# Reshaping a nanobody's interface with acylphosphatase-2

The starting nanobody lay across a helical face of acylphosphatase-2. Its CDR1 met one end of a target helix, CDR3 followed that helix, and CDR2 reached over to its neighbor. All structures and binding effects here were predicted by computer, not measured in a laboratory.

Target: MANLAKATGKLKSVDYEVFGRVQGVCFRMYTEDEARKLGVVGWVKNTRQGTVTGQVQGPEDKVNSMKAWLSRVGSPSSRIDRIDFNDEKEITKLQYNGFSTRY

Starting nanobody: QVQLAESGGGLVQAGGSLRLSCAASGRISKFYGMGWFRQAPGKERDFVAGIMVVTGRTYYADSVKGRFTITRDNYKNTLYLQMDSLKPEDTAVYYCKGIGTDSPTNRLREVWGQGTLVTVSS

In silico complex, binder last:
Amino acid sequence: MANLAKATGKLKSVDYEVFGRVQGVCFRMYTEDEARKLGVVGWVKNTRQGTVTGQVQGPEDKVNSMKAWLSRVGSPSSRIDRIDFNDEKEITKLQYNGFSTRY
Amino acid sequence: QVQLAESGGGLVQAGGSLRLSCAASGRISKFYGMGWFRQAPGKERDFVAGIMVVTGRTYYADSVKGRFTITRDNYKNTLYLQMDSLKPEDTAVYYCKGIGTDSPTNRLREVWGQGTLVTVSS
């Protein structure tokens, strides 16, 4: 096995909750699209409290990129007031096969 | 201390152009995303444009699409905003934002610049 396959770094998992005018169809669609293009796995969903929540897993650099995107560097169509990241941890294997919208 | 420093603002006539720069200095070891925001008097700070460092993908507010271009110099850690076909509505203080790893703590941090004023006269 080539050493390059082992150079992906550690896998991370993070939960997130996004506050603001964020429950539009566009935000979840953009989130799902960005996650797939970055190659991270997990899910996104609307809550009945009016927030958007989910989980992102993948190589640390890609998870950090997704966190940056969620923090309004790349999400132009919603008004994000605040984002919380919780339960950020190292994992040994991915727990999802892709990135999906949950309902 | 991490600092972002904007420059290039000023007074310009409608239809004109400006190029804003944002130089990063300090303890951010790696940026994952950078962007421009603007705030007109009495209004909230609005997203203008963003760039994702890893993918190079760019994003624009509808109000500036086709007129503004965000770019980043990979070697100098400098973010640019080329603003063409300026309108009086573009008058605002423009802020640079970055999200990256804080070297001492190894945590992601959101950092903002101090802003640069752009005034577009008719």

Numbering runs sequentially along each chain, without an antibody scheme. Each mutant was built on and compared with the incumbent, the best design so far.

## CDR2 and the helical face

Val54Tyr enlarged a CDR2 residue that only grazed the target's Ser65. The mutant ranked about the same, and valine stayed. The tyrosine lay against the target's Asp61 and hydrogen-bonded to it, for no apparent net gain.

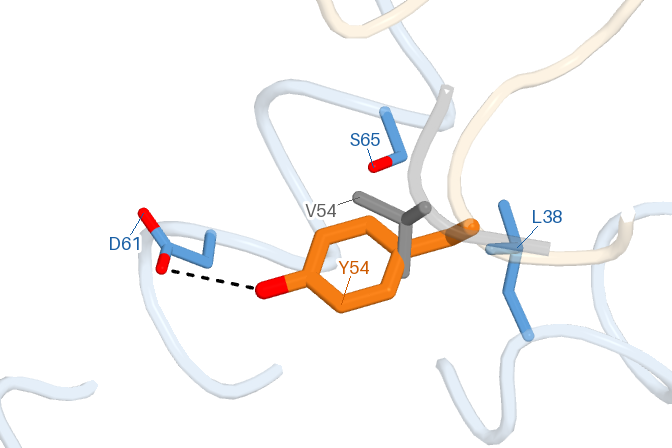
Val54Tyr near target Leu38, Asp61 and Ser65, with the old side chain gray, the new one orange and target residues blue. Each close-up shows one of several predicted models, with close polar atoms joined by dashes; some don't hold up in repeat predictions, and the text doesn't count them.

Val54Leu replaced the same lightly engaged valine. The modelled interaction got stronger, making this the incumbent. Leucine rested against the target's Asp61 and Ser65, probably filling space valine could not reach, although the binder's Phe47 lost contact with target Pro76.

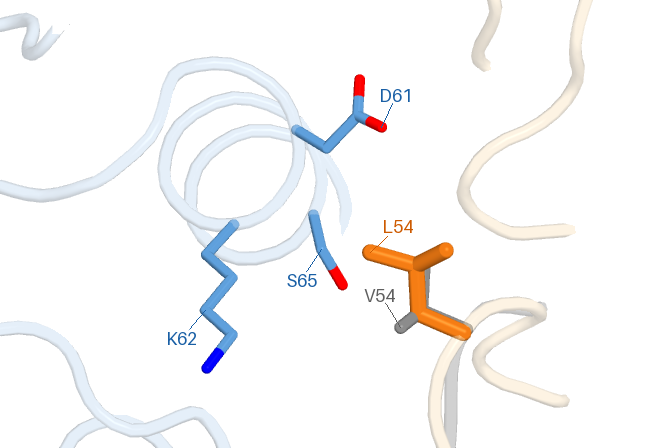
Val54Leu near target Asp61, Lys62 and Ser65.

Tyr59Lys removed a CDR2 ring that hydrogen-bonded to the target's Glu34 and leaned on Trp69 and Gly74. It ranked far worse, with no reliable binding pose. Lysine could in principle pair with glutamate, but presumably could not replace tyrosine's combination of flat surface and well-placed hydroxyl.

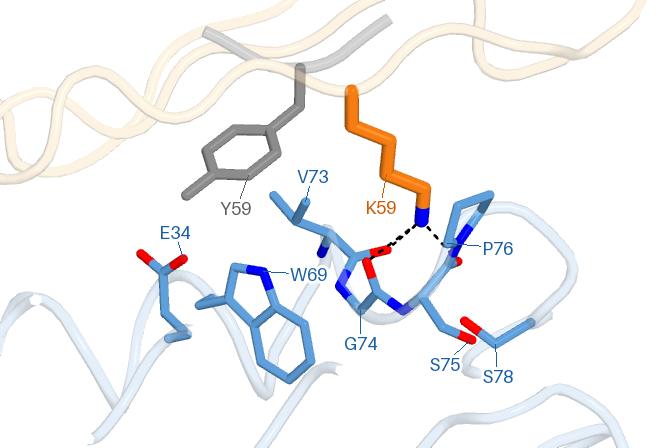
Tyr59Lys near target Glu34, Trp69, Val73, Gly74 and Pro76.

## Charges and contacts across the loops

Arg57Ser and Lys97Ile came together. In CDR2, Arg57 formed salt bridges with the target's Asp33 and Glu34 but crowded the positive Lys37. In CDR3, Lys97 hydrogen-bonded to the target's Ser71 backbone and touched Val73. The modelled interaction became far stronger, and both mutations were kept. Ser57 merely brushed Lys37, Ile97 settled against target Arg72, and the binder's Phe47 and Tyr59 gained contact with Val73. Removing positive charge near Lys37 and Arg72 may have helped, though neither mutation was isolated.

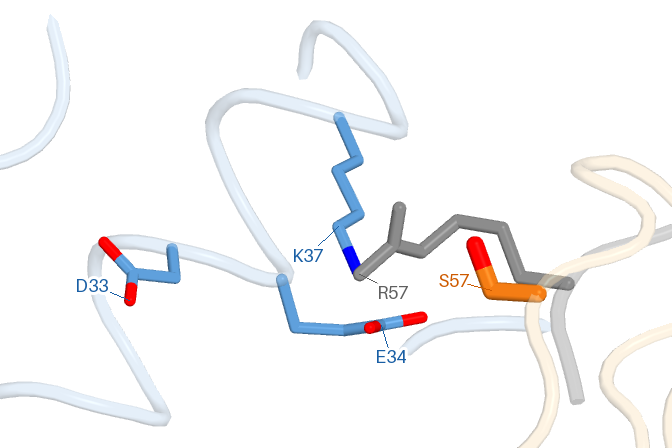
Arg57Ser near target Asp33, Glu34 and Lys37.

Tyr32Arg was paired with Ile97Met. CDR1's Tyr32 covered the target's Asp61, Asn64 and Ser65 and hydrogen-bonded to Asn64, while Ile97 touched Arg72. This mutant ranked far worse and could not be placed confidently. Losing the ring's broad footprint was a plausible cause, but methionine may have contributed.

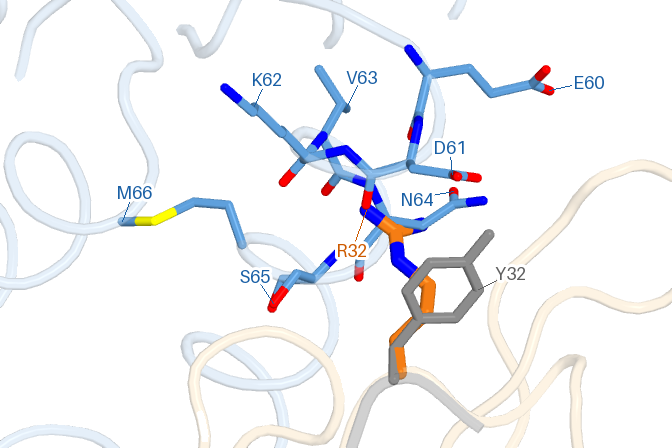
Tyr32Arg, overlaid on the earlier pose, near target Asp61, Asn64 and Ser65.

Arg109Glu reversed a CDR3 charge that had no steady partner on the target. The ranking hardly moved, and arginine remained. Glutamate found no partner either, suggesting that charge mattered little here.

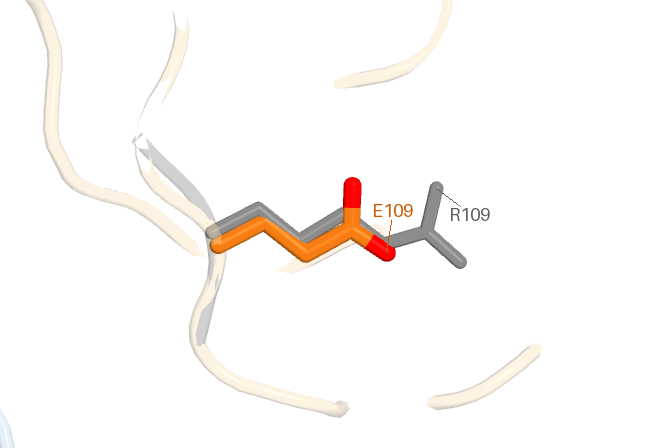
Arg109Glu, with no target residue close enough to draw.

Tyr32Ile and Tyr59Trp altered both the tyrosine at the target's Asn64 and the one spanning Glu34, Trp69 and Val73. The modelled interaction got far weaker, and no dependable pose emerged. Both hydroxyls were gone, and tryptophan's bulk may have fitted poorly, but the effects could not be separated.

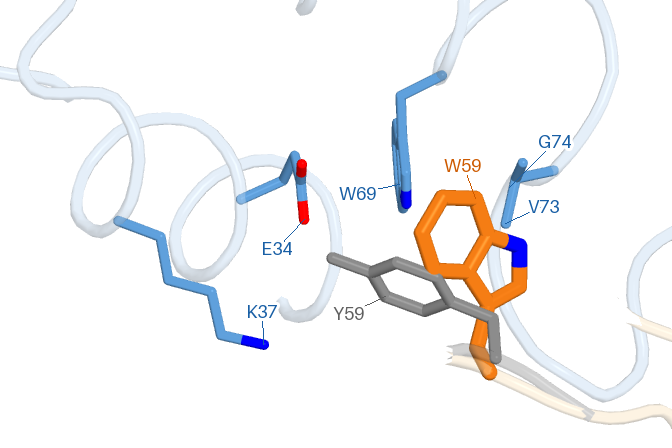
Tyr59Trp, overlaid on the earlier pose, near target Glu34, Lys37, Trp69 and Val73.

Leu54Ile and Ile99Val adjusted aliphatic side chains. Leu54 by then touched the target's Leu38, Asp61, Lys62 and Ser65, while CDR3's Ile99 touched Ala68 and Arg72. The pair ranked level with the incumbent and was not adopted. Ile54 retained Leu38 and Asp61, and Val99 retained Ala68. New hydrogen bonds from the binder's Thr55 and Ser57 to target Glu34 perhaps offset the lost packing.

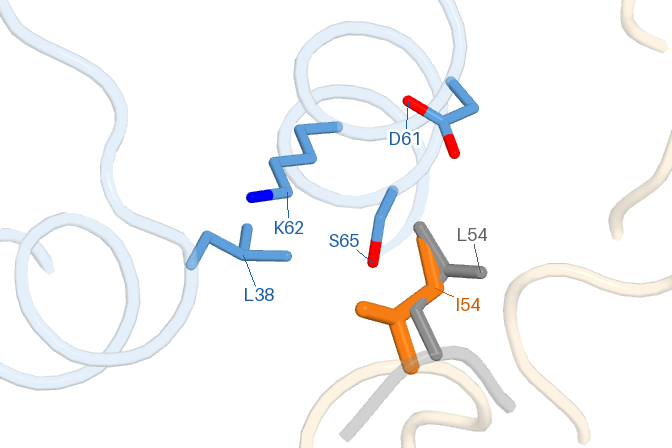
Leu54Ile near target Leu38, Asp61, Lys62 and Ser65.

Pro104Arg changed a CDR3 residue without lasting target contact. The modelled interaction was essentially unchanged, so proline stayed. Arginine also remained unengaged, which probably explained the indifference.

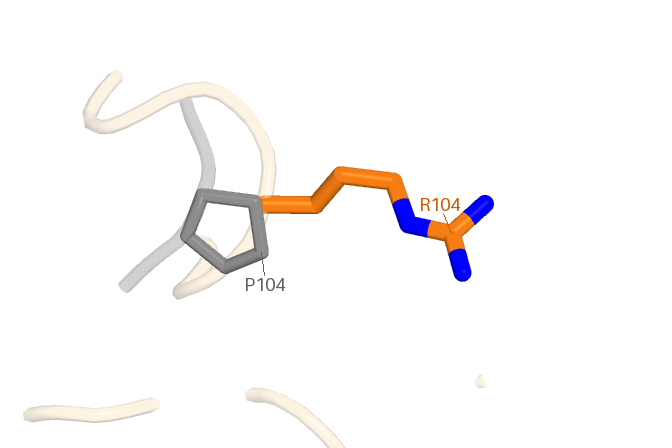
Pro104Arg, with no target residue close enough to draw.

Tyr59Leu and Ile97Ala shrank the residues meeting the target's Glu34, Trp69 and Val73, and its Arg72, respectively. The result ranked far worse and lacked a credible pose. Leucine could not supply tyrosine's hydrogen bond and alanine offered little surface, so either could have been responsible.

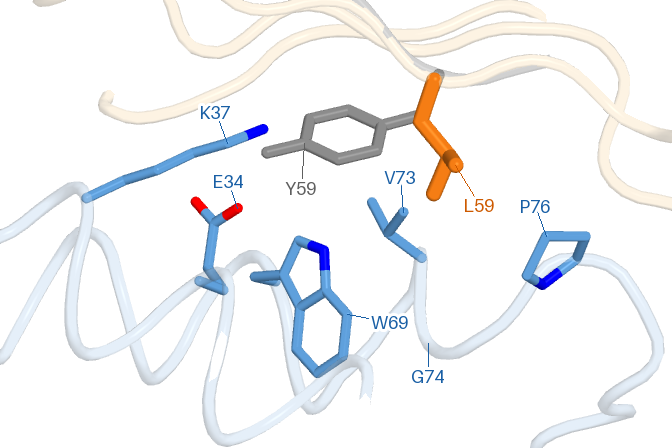
Tyr59Leu, overlaid on the earlier pose, near target Glu34, Trp69 and Val73.

## CDR1 and its neighbors

Tyr32Phe, Met52Glu and Thr55Ser were combined. Tyr32 hydrogen-bonded to the target's Asn64; in CDR2, Met52 lay on Ser65, Ala68 and Trp69, and Thr55 on Lys37 and Leu38. A far weaker modelled interaction followed, with no trustworthy pose. Pressing glutamate's charge against a largely nonpolar patch was a likely cost, though the other mutations could have shared the blame.

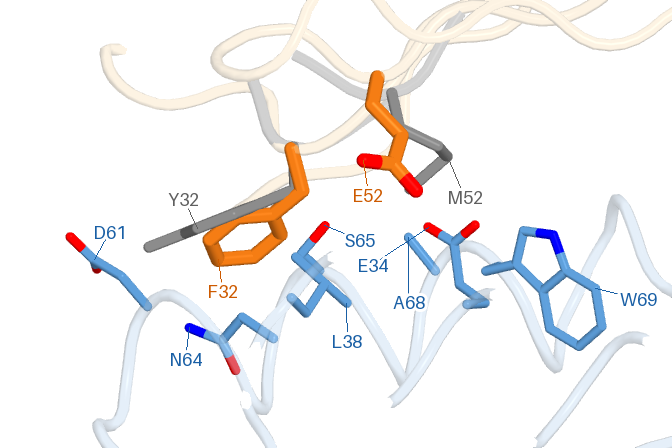
Tyr32Phe and Met52Glu, overlaid on the earlier pose, near target Asp61, Asn64, Ser65, Ala68 and Trp69.

Ser29Gly and Gly33Met changed CDR1 positions with no steady contacts, while Ile99Val trimmed the residue on the target's Ala68 and Arg72. This mutant ranked better and became the incumbent. Gly29 stayed unengaged, Met33 reached target Val73, and Val99 kept Ala68. The binder's Thr101 and Asn106 also engaged target Asn64, and its Asp62 hydrogen-bonded to Ser77, while some other CDR3 contacts lapsed. Methionine's added nonpolar contact was a plausible benefit, but was never tested alone.

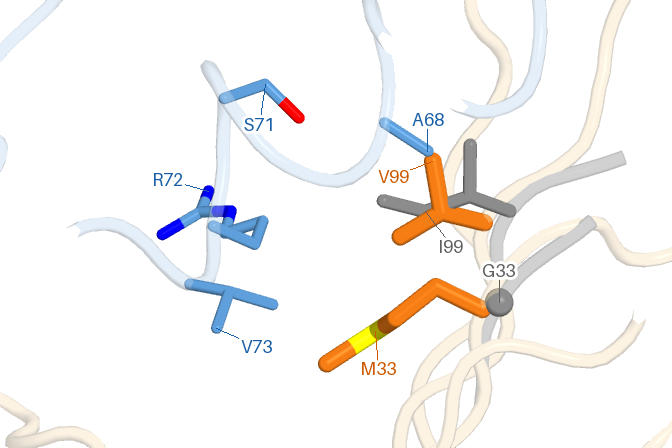
Ile99Val and Gly33Met near target Ala68, Ser71, Arg72 and Val73.

## CDR3 and the target helix

Tyr32Phe returned alongside Ile97Lys and Asn106His. Tyr32 still bonded to the target's Asn64 and Ile97 touched Arg72, while Asn106 hydrogen-bonded to Asn64, Glu88 and, through backbone, Lys67. The mutant ranked far worse. Phe32 preserved the packing without the hydrogen bond, His106 only skimmed target Glu60, and Lys97 put positive charge beside Arg72. The binder's Phe37 and Phe47 also lost their contacts with Arg72 and Val73. Charge repulsion and the missing hydroxyl were reasonable suspects.

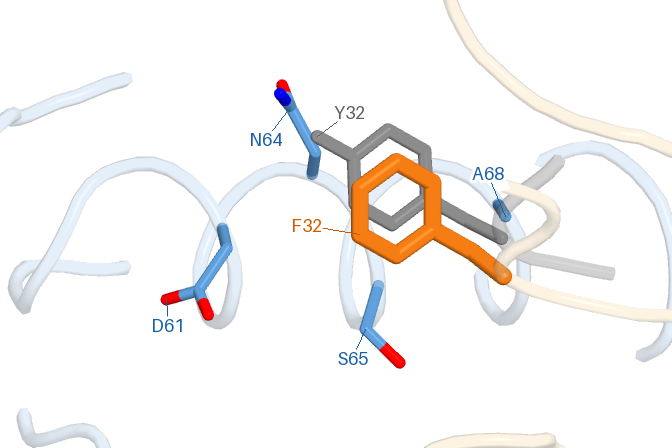
Tyr32Phe near target Asp61, Asn64, Ser65 and Ala68.

Asn106Ser alone shortened the residue bonded to the target's Asn64, Lys67 and Glu88. It ranked about equally, and asparagine was retained. Serine lost those bonds and scarcely reached target Glu60, while the binder's Glu110 gained packing against Arg72. The bonds were apparently dispensable, perhaps because water could replace them.

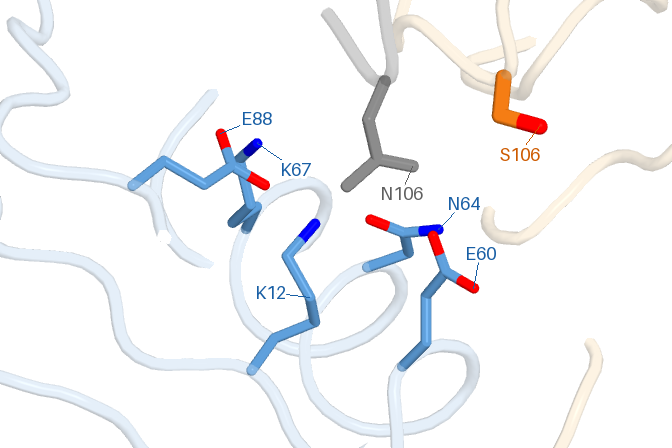
Asn106Ser near target Glu60, Asn64, Lys67 and Glu88.

Lys30Arg, Tyr59Ser and Glu110Leu spanned the loops. Lys30 grazed the target's Asp61, Tyr59 bonded to Glu34 and Lys37 while covering Trp69 and Val73, and Glu110 formed a salt bridge with Arg72. The modelled interaction weakened greatly, leaving the pose uncertain. Losing Tyr59 may have sufficed, as it had earlier, though the salt bridge was removed too.

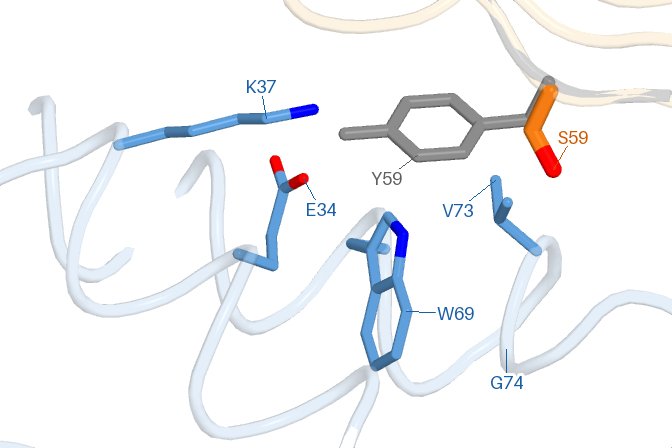
Tyr59Ser, overlaid on the earlier pose, near target Glu34, Lys37, Trp69 and Val73.

Lys30Ala and Ile97His replaced the residues brushing the target's Asp61 and resting on Arg72. The combination ranked worse. Ala30 made no steady contact, His97 still touched Arg72, and CDR2's packing shifted. These contacts did not clearly explain the decline.

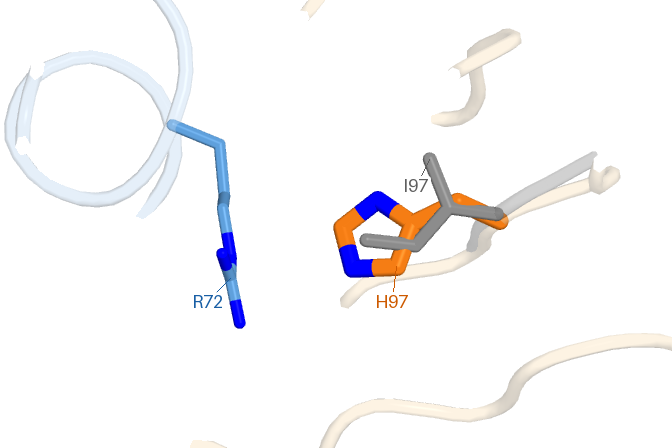
Ile97His near target Arg72.

## The whole interface

The best design carried Ser29Gly, Gly33Met, Val54Leu, Arg57Ser, Lys97Ile and Ile99Val. It ranked far better than the start, with a confidently predicted interface.

Final nanobody: QVQLAESGGGLVQAGGSLRLSCAASGRIGKFYMMGWFRQAPGKERDFVAGIMVLTGSTYYADSVKGRFTITRDNYKNTLYLQMDSLKPEDTAVYYCIGVGTDSPTNRLREVWGQGTLVTVSS

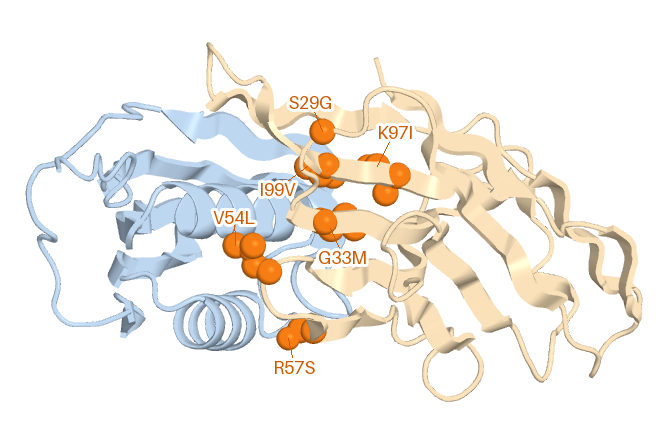
The final complex, with the target pale blue, the binder pale orange and side chains differing from the start as orange spheres.

The predictions favor tyrosine at binder position 59, covering target Trp69 and Val73 while hydrogen-bonding to Glu34 and Lys37. Every mutant lacking it ranked far worse. They also favor Tyr32 at target Asn64, although it was only replaced in combinations.

Around these rings, the predictions favor nonpolar side chains: leucine at binder position 54 against target Leu38 and Ser65, methionines at 33 and 52 against Val73 and Trp69, isoleucine at 97 against Arg72, and valine or isoleucine at 99 against Ala68. Small, neutral Ser57 appears to suit the space beside target Lys37. Binder positions 104, 106 and 109 tolerated the substitutions tried.

Judging from the combined mutations, the things to avoid are positive charge at binder positions 57 and 97, near the target's Lys37 and Arg72, and negative charge at 52, against its nonpolar patch.